User: The target is an ArsR/SmtB family transcription factor from Halocatena marina.

Target sequence: MALLPQREGSRDLSTESRILELNSAEADGALETLTSETTRTVLSIIYEQPSLPSEIRDEIDTSLQNVHYHLQKLEEGELIEPVGTSYSKKGREMTVYAPAYDEIVLVAGRDSTYHQVKEFIR

Starting nanobody, numbered sequentially along the chain: EVQLVESGGGLVQPGGSLRLSCAASGFLVNLLKMSWVRQAPGKGLEWVADIRGSGSTTYYVDSVKGRFTISRDNAKKSLYLQMNSLRAEDTAVYYCARLRRLDDGGYTLLHRGQGTLVTVSS

Computed backbone of the complex, before any changes:
Amino acid sequence: MALLPQREGSRDLSTESRILELNSAEADGALETLTSETTRTVLSIIYEQPSLPSEIRDEIDTSLQNVHYHLQKLEEGELIEPVGTSYSKKGREMTVYAPAYDEIVLVAGRDSTYHQVKEFIR
Amino acid sequence: EVQLVESGGGLVQPGGSLRLSCAASGFLVNLLKMSWVRQAPGKGLEWVADIRGSGSTTYYVDSVKGRFTISRDNAKKSLYLQMNSLRAEDTAVYYCARLRRLDDGGYTLLHRGQGTLVTVSS
Repeated sequence: MALLPQREGSRDLSTESRILELNSAEADGALETLTSETTRTVLSIIYEQPSLPSEIRDEIDTSLQNVHYHLQKLEEGELIEPVGTSYSKKGREMTVYAPAYDEIVLVAGRDSTYHQVKEFIR
Repeated sequence: EVQLVESGGGLVQPGGSLRLSCAASGFLVNLLKMSWVRQAPGKGLEWVADIRGSGSTTYYVDSVKGRFTISRDNAKKSLYLQMNSLRAEDTAVYYCARLRRLDDGGYTLLHRGQGTLVTVSS
């Protein structure tokens, strides 16, 4: 979209994956954040394309305040990141959010499973 | 993978009825506002109806109010459009869709299915 500026200093790549082993502290944090269906739905919208809070509000038909609550949870959980600002038609400046990682994978399995998954998605 | 698959179109006489269905898969659909849009031959896309995630709130373009009913079944991840008192001007390809409405009254089409053709002709 022409209104979505490229993120300054983005990592070598928005190609980076987040692979979470079931027994890690990082998996605990992600699972806690994603308990809410609404939070997961907001994250899904953002994965489809970088989004303003007002756009997310329209898609799930809730208050802007509630959208900001879920965005804060996702940002605190390091699942999304701000990538710029954009202006609504009425001139309101809003933060654009994008996923922090290309994909998130929760892994449970036998000893070699983590490495097999990592090779598959690299 | 996001999929929206429409069905139920066909040829019907003016004054007749049809019921369109849309099966959604590959995403967290239950909280999302969903829409029907249509494209008459040689014309652009026209918004027809919206339904909130719970199914409790619906909106319609004026030309179909009282004749069309949008509904959803979240357990089946399905969206429906009951079309009664059909008119020749309702002839179009109908799509179930996710829309992002813009502040200026326009919209961005986030997803749509392949469409199902409705022809109203005597």

Advisor: All structures and binding effects here are inferred by computation, not observed in experiments.

User: What does Arg100Phe do in the binder's CDR3?

Advisor: It is predicted to boost binding and gives the new working design. Arginine forms salt bridges with target Glu55 and Glu59 and a hydrogen bond to Ser51. Phenylalanine gives these up but lies against target Ile45, Gln49, Glu55 and Glu59, whose side-chain carbons may suit a flat ring. Binder Lys33 also gains a salt bridge to target Glu59.

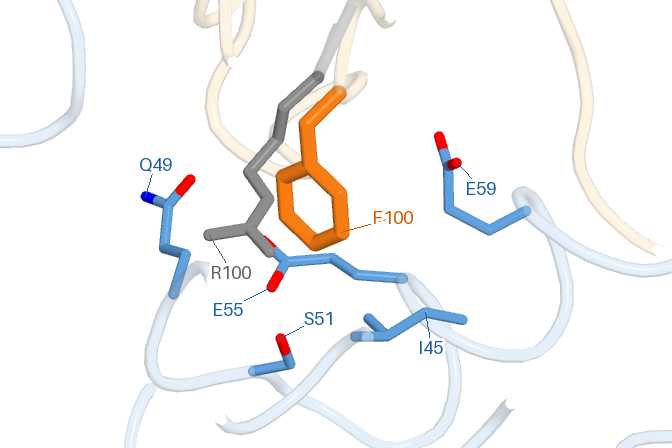
Arg100Phe, with the old binder overlaid on the new pose: old side chain gray, new orange, and target Ile45, Gln49, Ser51, Glu55 and Glu59 blue. These views use one predicted model apiece and draw its polar contacts as dashes; only those that persist from model to model count as bonds in the text.

User: What about Leu102Thr with His111Ile, both in CDR3?

Advisor: The pair underperforms badly in silico and is dropped. Position 102 only grazes the target either way, while isoleucine loses histidine's hydrogen bond to target Glu48. Contacts with target Arg40 and Arg57 also disappear, and neither replacement can be blamed alone.

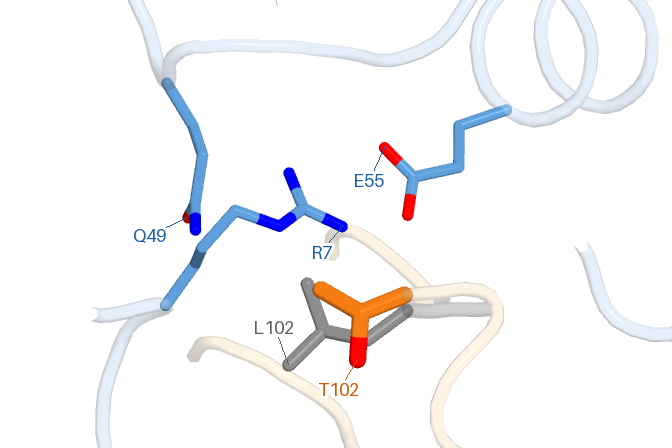
Leu102Thr beside target Arg7, Gln49 and Glu55.

User: And Asp103Glu with Thr108Arg, in the same loop?

Advisor: This variant is predicted to bind more tightly and becomes the working design. Glu103 keeps the hydrogen bonds to target Ser54 and Glu55 and adds one to the Lys89 backbone. Its extra length may ease the repulsion aspartate faces near target Glu55 and Asp58. Arg108 trades threonine's contact with target Gln6 for hydrogen bonds to Gln49 and the Glu48 backbone, while binder His111 releases Glu48. Either replacement could account for the gain.

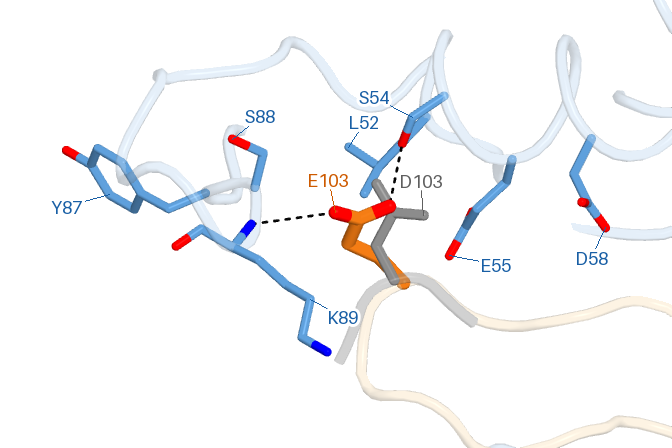
Asp103Glu among target Leu52, Ser54, Glu55, Asp58, Ser88 and Lys89.

User: How do Phe100Val and Gly106Met fare in CDR3?

Advisor: They are predicted to diminish binding and are not kept. Valine touches target Glu55, Asp58 and Glu59 but no longer reaches Ile45 or Gln49, and binder Lys33 loses its bridge to Glu59. Position 106 has no lasting contact either way, so the missing ring is the likelier, though unproven, cause.

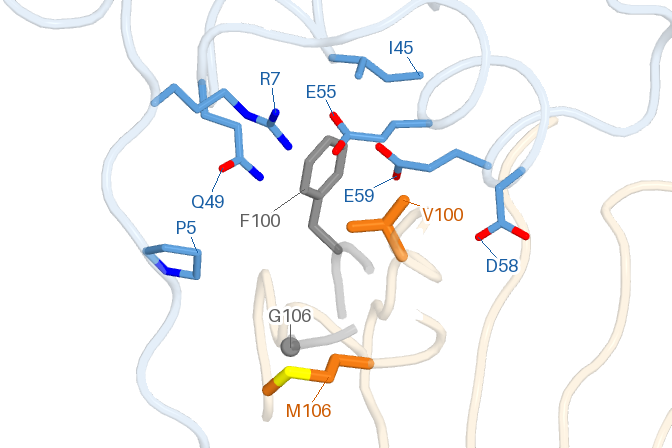
Phe100Val and Gly106Met with target Ile45, Gln49, Glu55, Asp58 and Glu59.

User: What does Asp104Thr do in that loop?

Advisor: Predicted binding is essentially unchanged, so Asp104 stays. Aspartate has no stable partner and threonine merely brushes target Ser86 and Lys89, suggesting a peripheral position.

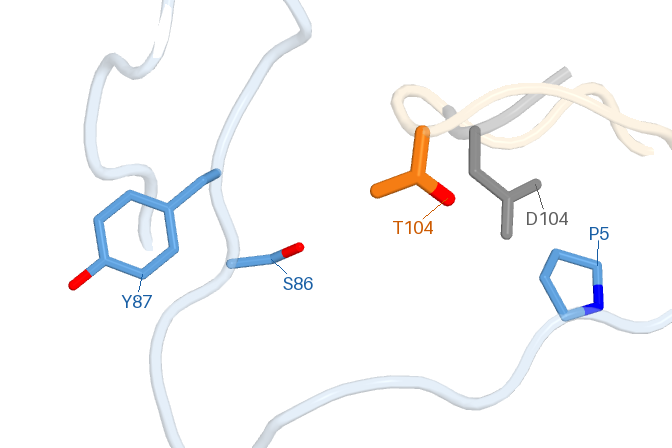
Asp104Thr near target Pro5, Ser86 and Tyr87.

User: The next step pairs Arg101Asn with Glu103Arg in CDR3. What happens?

Advisor: The variant is predicted to bind far more weakly and is discarded. It has no reliable placement on the target, so its contacts cannot be read. Arg101 only skims target Glu55, Asp58 and Glu59, whereas Glu103 hydrogen-bonds to Ser54, Glu55 and Lys89. A longer, positive side chain at 103 may disrupt that fit.

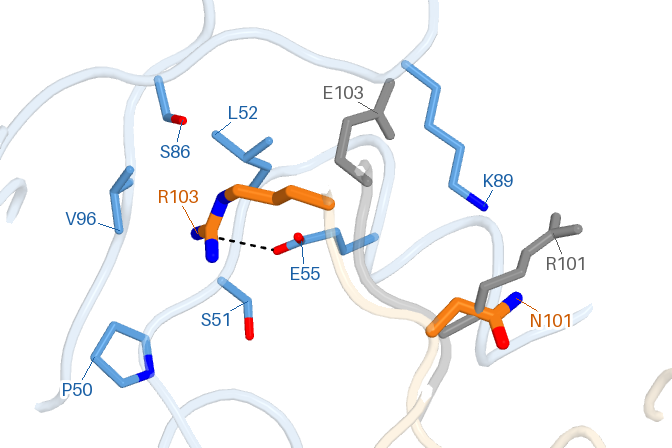
Glu103Arg and Arg101Asn with target Ser51, Leu52, Glu55 and Lys89.

User: What about Arg52Ser in CDR2 with Phe100Arg?

Advisor: It underperforms in silico, and the working design stands. Arg52 forms a salt bridge with target Asp61 and hydrogen bonds to the Arg57 and Asp58 backbones; the short serine only rests against Asp61. Arg100 regains its bridges to target Glu55 and Glu59, but binder Lys33 loses its own to Asp58 and Glu59, perhaps because the two positive charges compete.

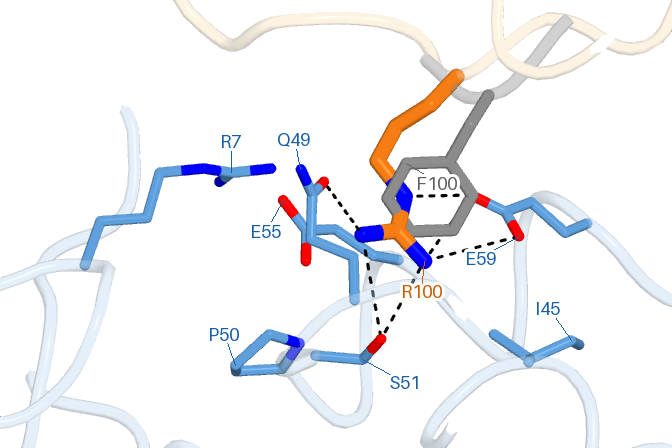
Phe100Arg beside target Ile45, Gln49, Ser51, Glu55 and Glu59.

User: And Lys33Asn in CDR1 with Glu103Arg?

Advisor: This step is predicted to diminish binding sharply and is dropped, with no dependable model of the complex. Neutral asparagine cannot reproduce lysine's salt bridges to target Asp58 and Glu59. However, Glu103Arg also features in an earlier large loss, so lysine's share is uncertain.

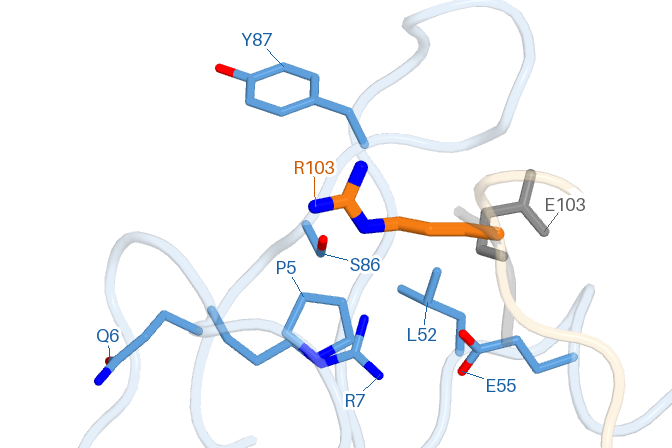
Glu103Arg near target Leu52, Glu55, Ser86 and Tyr87.

User: How does Leu32Ile in CDR1 do alongside Leu102Met?

Advisor: The pair is predicted to bind more weakly, so both leucines stay. Leu32 touches target Thr41 and Ile45, while isoleucine, branching nearer the backbone, reaches only Thr41. Position 102 remains marginal. Binder Lys33 also loses its bridge to target Glu59, which may reflect a shift in CDR1.

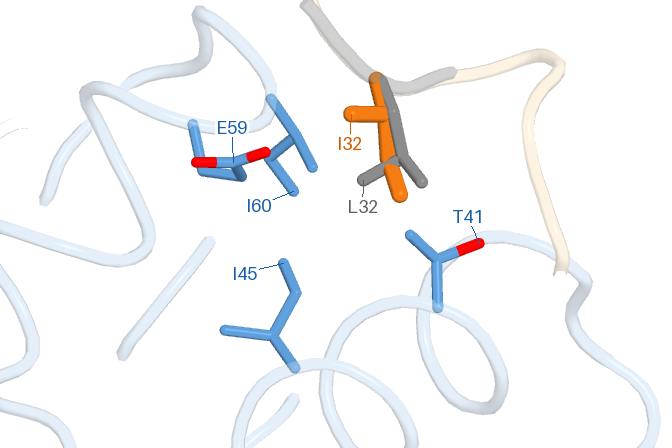
Leu32Ile with target Thr41, Ile45, Glu59 and Ile60.

User: What comes of Phe100Asn with Leu110Asn in CDR3?

Advisor: They underperform by a wide margin in silico and are set aside. No trustworthy pose emerges. Leu110 has only glancing contact with target Glu48 and Gln49, so exchanging the broad ring at 100 for a small polar amide plausibly matters more.

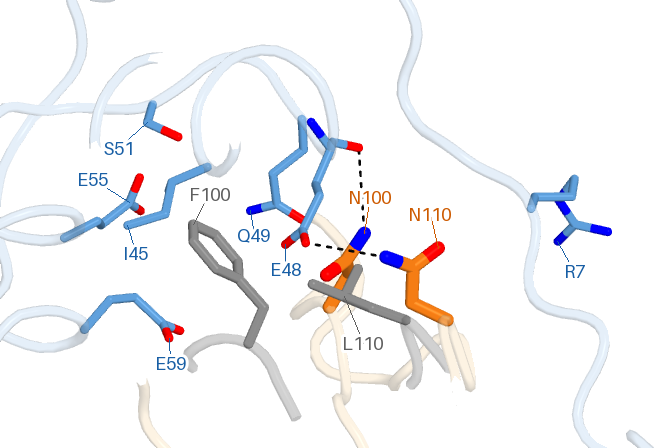
Phe100Asn and Leu110Asn near target Ile45, Glu48, Gln49, Glu55 and Glu59.

User: And Phe100Tyr alone?

Advisor: It performs about equally in silico, and phenylalanine is retained. Tyrosine still lies against target Gln49, Glu55 and Glu59, losing Ile45 but adding hydrogen bonds to Ser51 and Glu55. An aromatic ring may therefore matter more than the Ile45 contact itself.

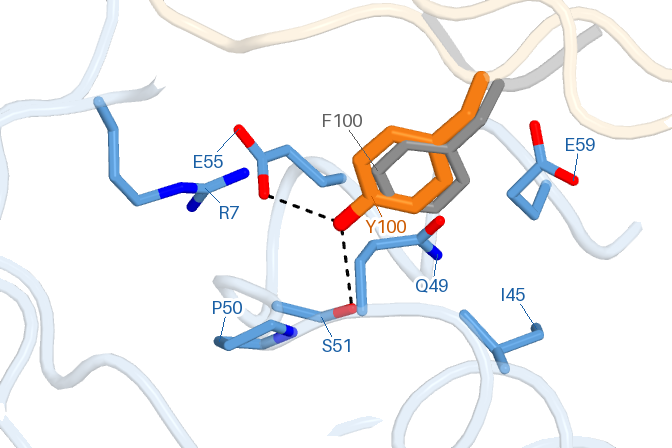
Phe100Tyr among target Ile45, Gln49, Ser51, Glu55 and Glu59.

User: What does Leu32Ser do?

Advisor: It is predicted to diminish binding greatly, so leucine remains. The variant cannot be placed with confidence. Small, polar serine presumably fails to cover the nonpolar surface that leucine meets on target Thr41 and Ile45.

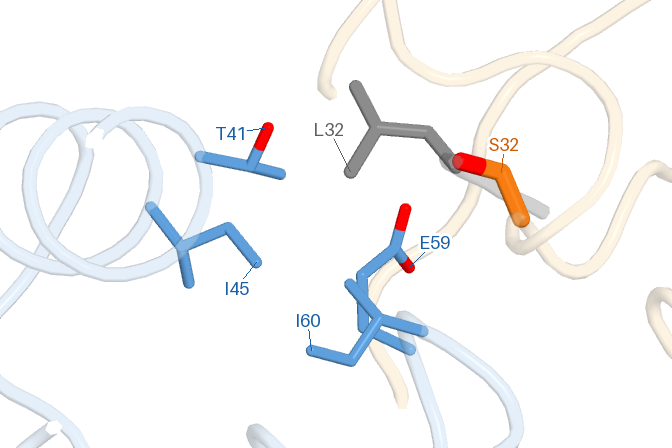
Leu32Ser beside target Thr41, Ile45, Glu59 and Ile60.

User: How about Phe100Leu with Gly106Arg?

Advisor: This variant is predicted to bind much more weakly and is not kept. Its pose is too uncertain for contacts to explain why. Leucine may be a poor substitute for a flat ring against target Gln49, Glu55 and Glu59, or the loop may need glycine's flexibility.

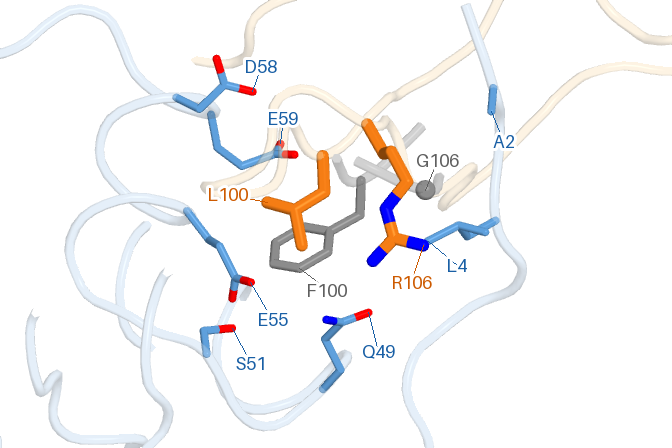
Phe100Leu and Gly106Arg with target Ala2, Leu4, Gln49, Glu55 and Glu59.

User: And Phe100Asp with Arg108Leu?

Advisor: Together they underperform severely in silico and are dropped, leaving no credible pose. Aspartate would bring negative charge beside target Glu55 and Glu59, and leucine's side chain cannot make arginine's hydrogen bonds to Glu48 and Gln49. Both could contribute.

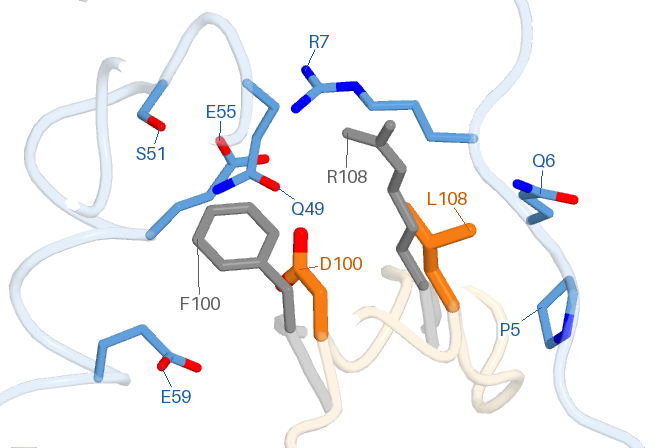
Phe100Asp and Arg108Leu overlaid on the earlier design's pose, with target Gln6, Gln49, Glu55 and Glu59.

User: What happens with Tyr107Gln in CDR3?

Advisor: Predicted binding holds about level, and Tyr107 stays. Glutamine loses tyrosine's contact with target Met1 and finds no steady alternative, suggesting that touching the target's terminus adds little.

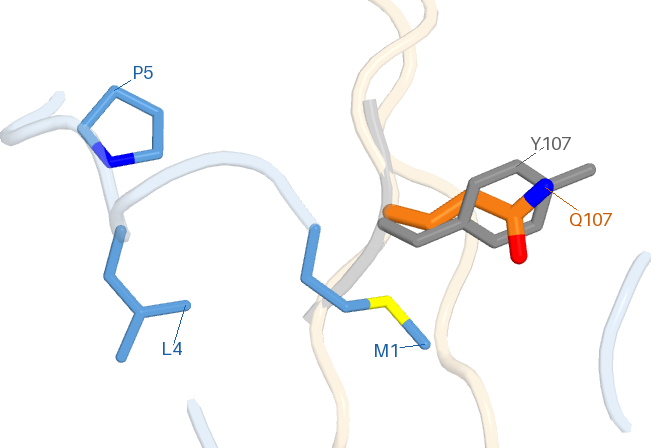
Tyr107Gln near target Met1, Leu4 and Pro5.

User: What about Phe100Arg by itself?

Advisor: It is predicted to diminish binding steeply, so Phe100 stays. Arginine bridges to target Glu55 and Glu59 and hydrogen-bonds to Ser51 and the Pro50 backbone, but leaves Ile45. Meanwhile, binder Lys33 and Arg52 lose their bridges to target Glu59 and Asp61, respectively. The new polar contacts apparently fail to repay these losses.

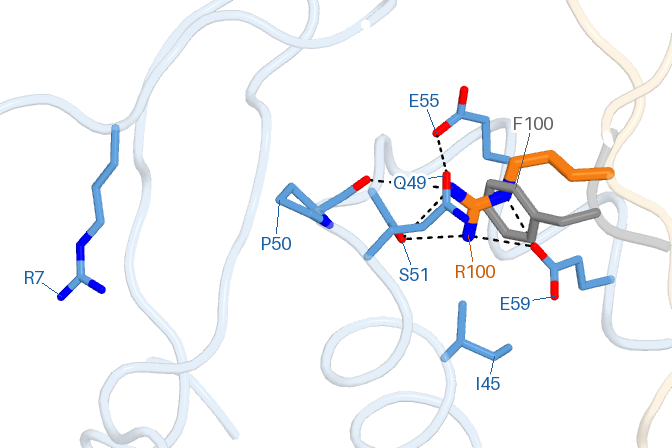
Phe100Arg with target Ile45, Gln49, Pro50, Ser51, Glu55 and Glu59.

User: How do Leu28Pro and Asn30His fare in CDR1?

Advisor: They outperform the working design in silico and are carried forward. Proline rests on target Thr41 where leucine meets Arg40, and histidine hydrogen-bonds to Glu37 where asparagine has no steady partner. Binder Leu31 gains a backbone hydrogen bond with target Asp61, although binder Leu32 leaves Ile45. Proline may stiffen the loop favorably, but the two effects cannot be separated.

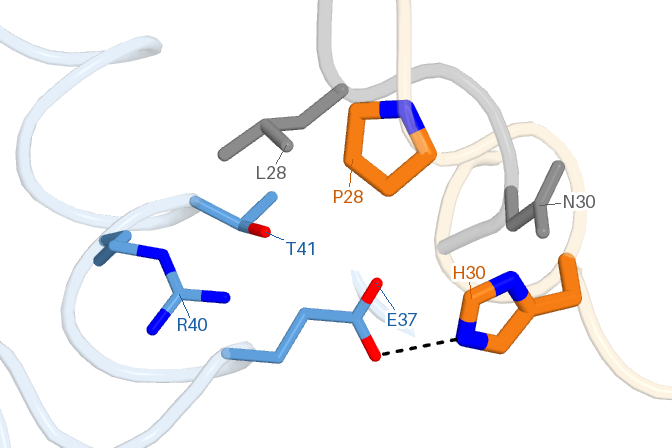
Leu28Pro and Asn30His beside target Glu37, Arg40 and Thr41.

User: Which design is best overall?

Advisor: The one carrying Leu28Pro, Asn30His, Arg100Phe, Asp103Glu and Thr108Arg. It is predicted to bind far more tightly than the starting nanobody, with moderate confidence in the modelled interface.

Its sequence: EVQLVESGGGLVQPGGSLRLSCAASGFPVHLLKMSWVRQAPGKGLEWVADIRGSGSTTYYVDSVKGRFTISRDNAKKSLYLQMNSLRAEDTAVYYCARLFRLEDGGYRLLHRGQGTLVTVSS

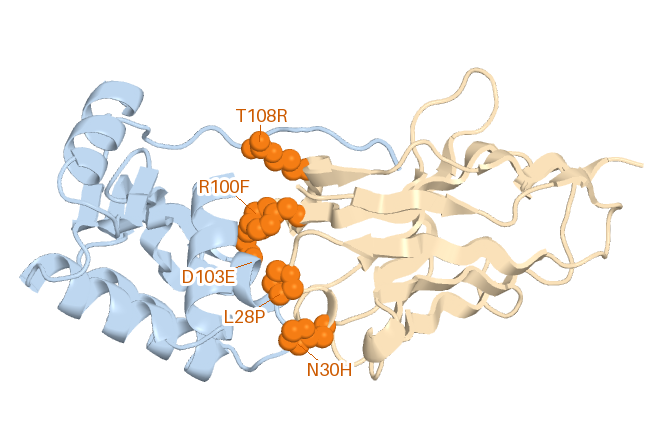
The whole final complex, with the target pale blue, the binder pale orange and side chains that differ from the start as orange spheres.

User: What does this target want from a binder?

Advisor: The predictions favor an aromatic ring, phenylalanine or tyrosine, at binder position 100, lying against target Gln49, Glu55 and Glu59. Positive charge seems better placed around it: binder Lys33, Arg52 and Arg98 together engage target Glu48, Asp58, Glu59 and Asp61. They also favor leucine at 32 against target Thr41. Glutamate at 103, hydrogen-bonded to target Ser54 and Lys89, is supported jointly with arginine at 108, as is proline at 28 with histidine at 30. Positions 104 and 107 tolerate the replacements tried.

The predictions argue most directly against arginine at 100 and serine at 32. Paired replacements also caution against other nonaromatic residues at 100, arginine at 103, and removing the charge from binder Lys33 or Arg52.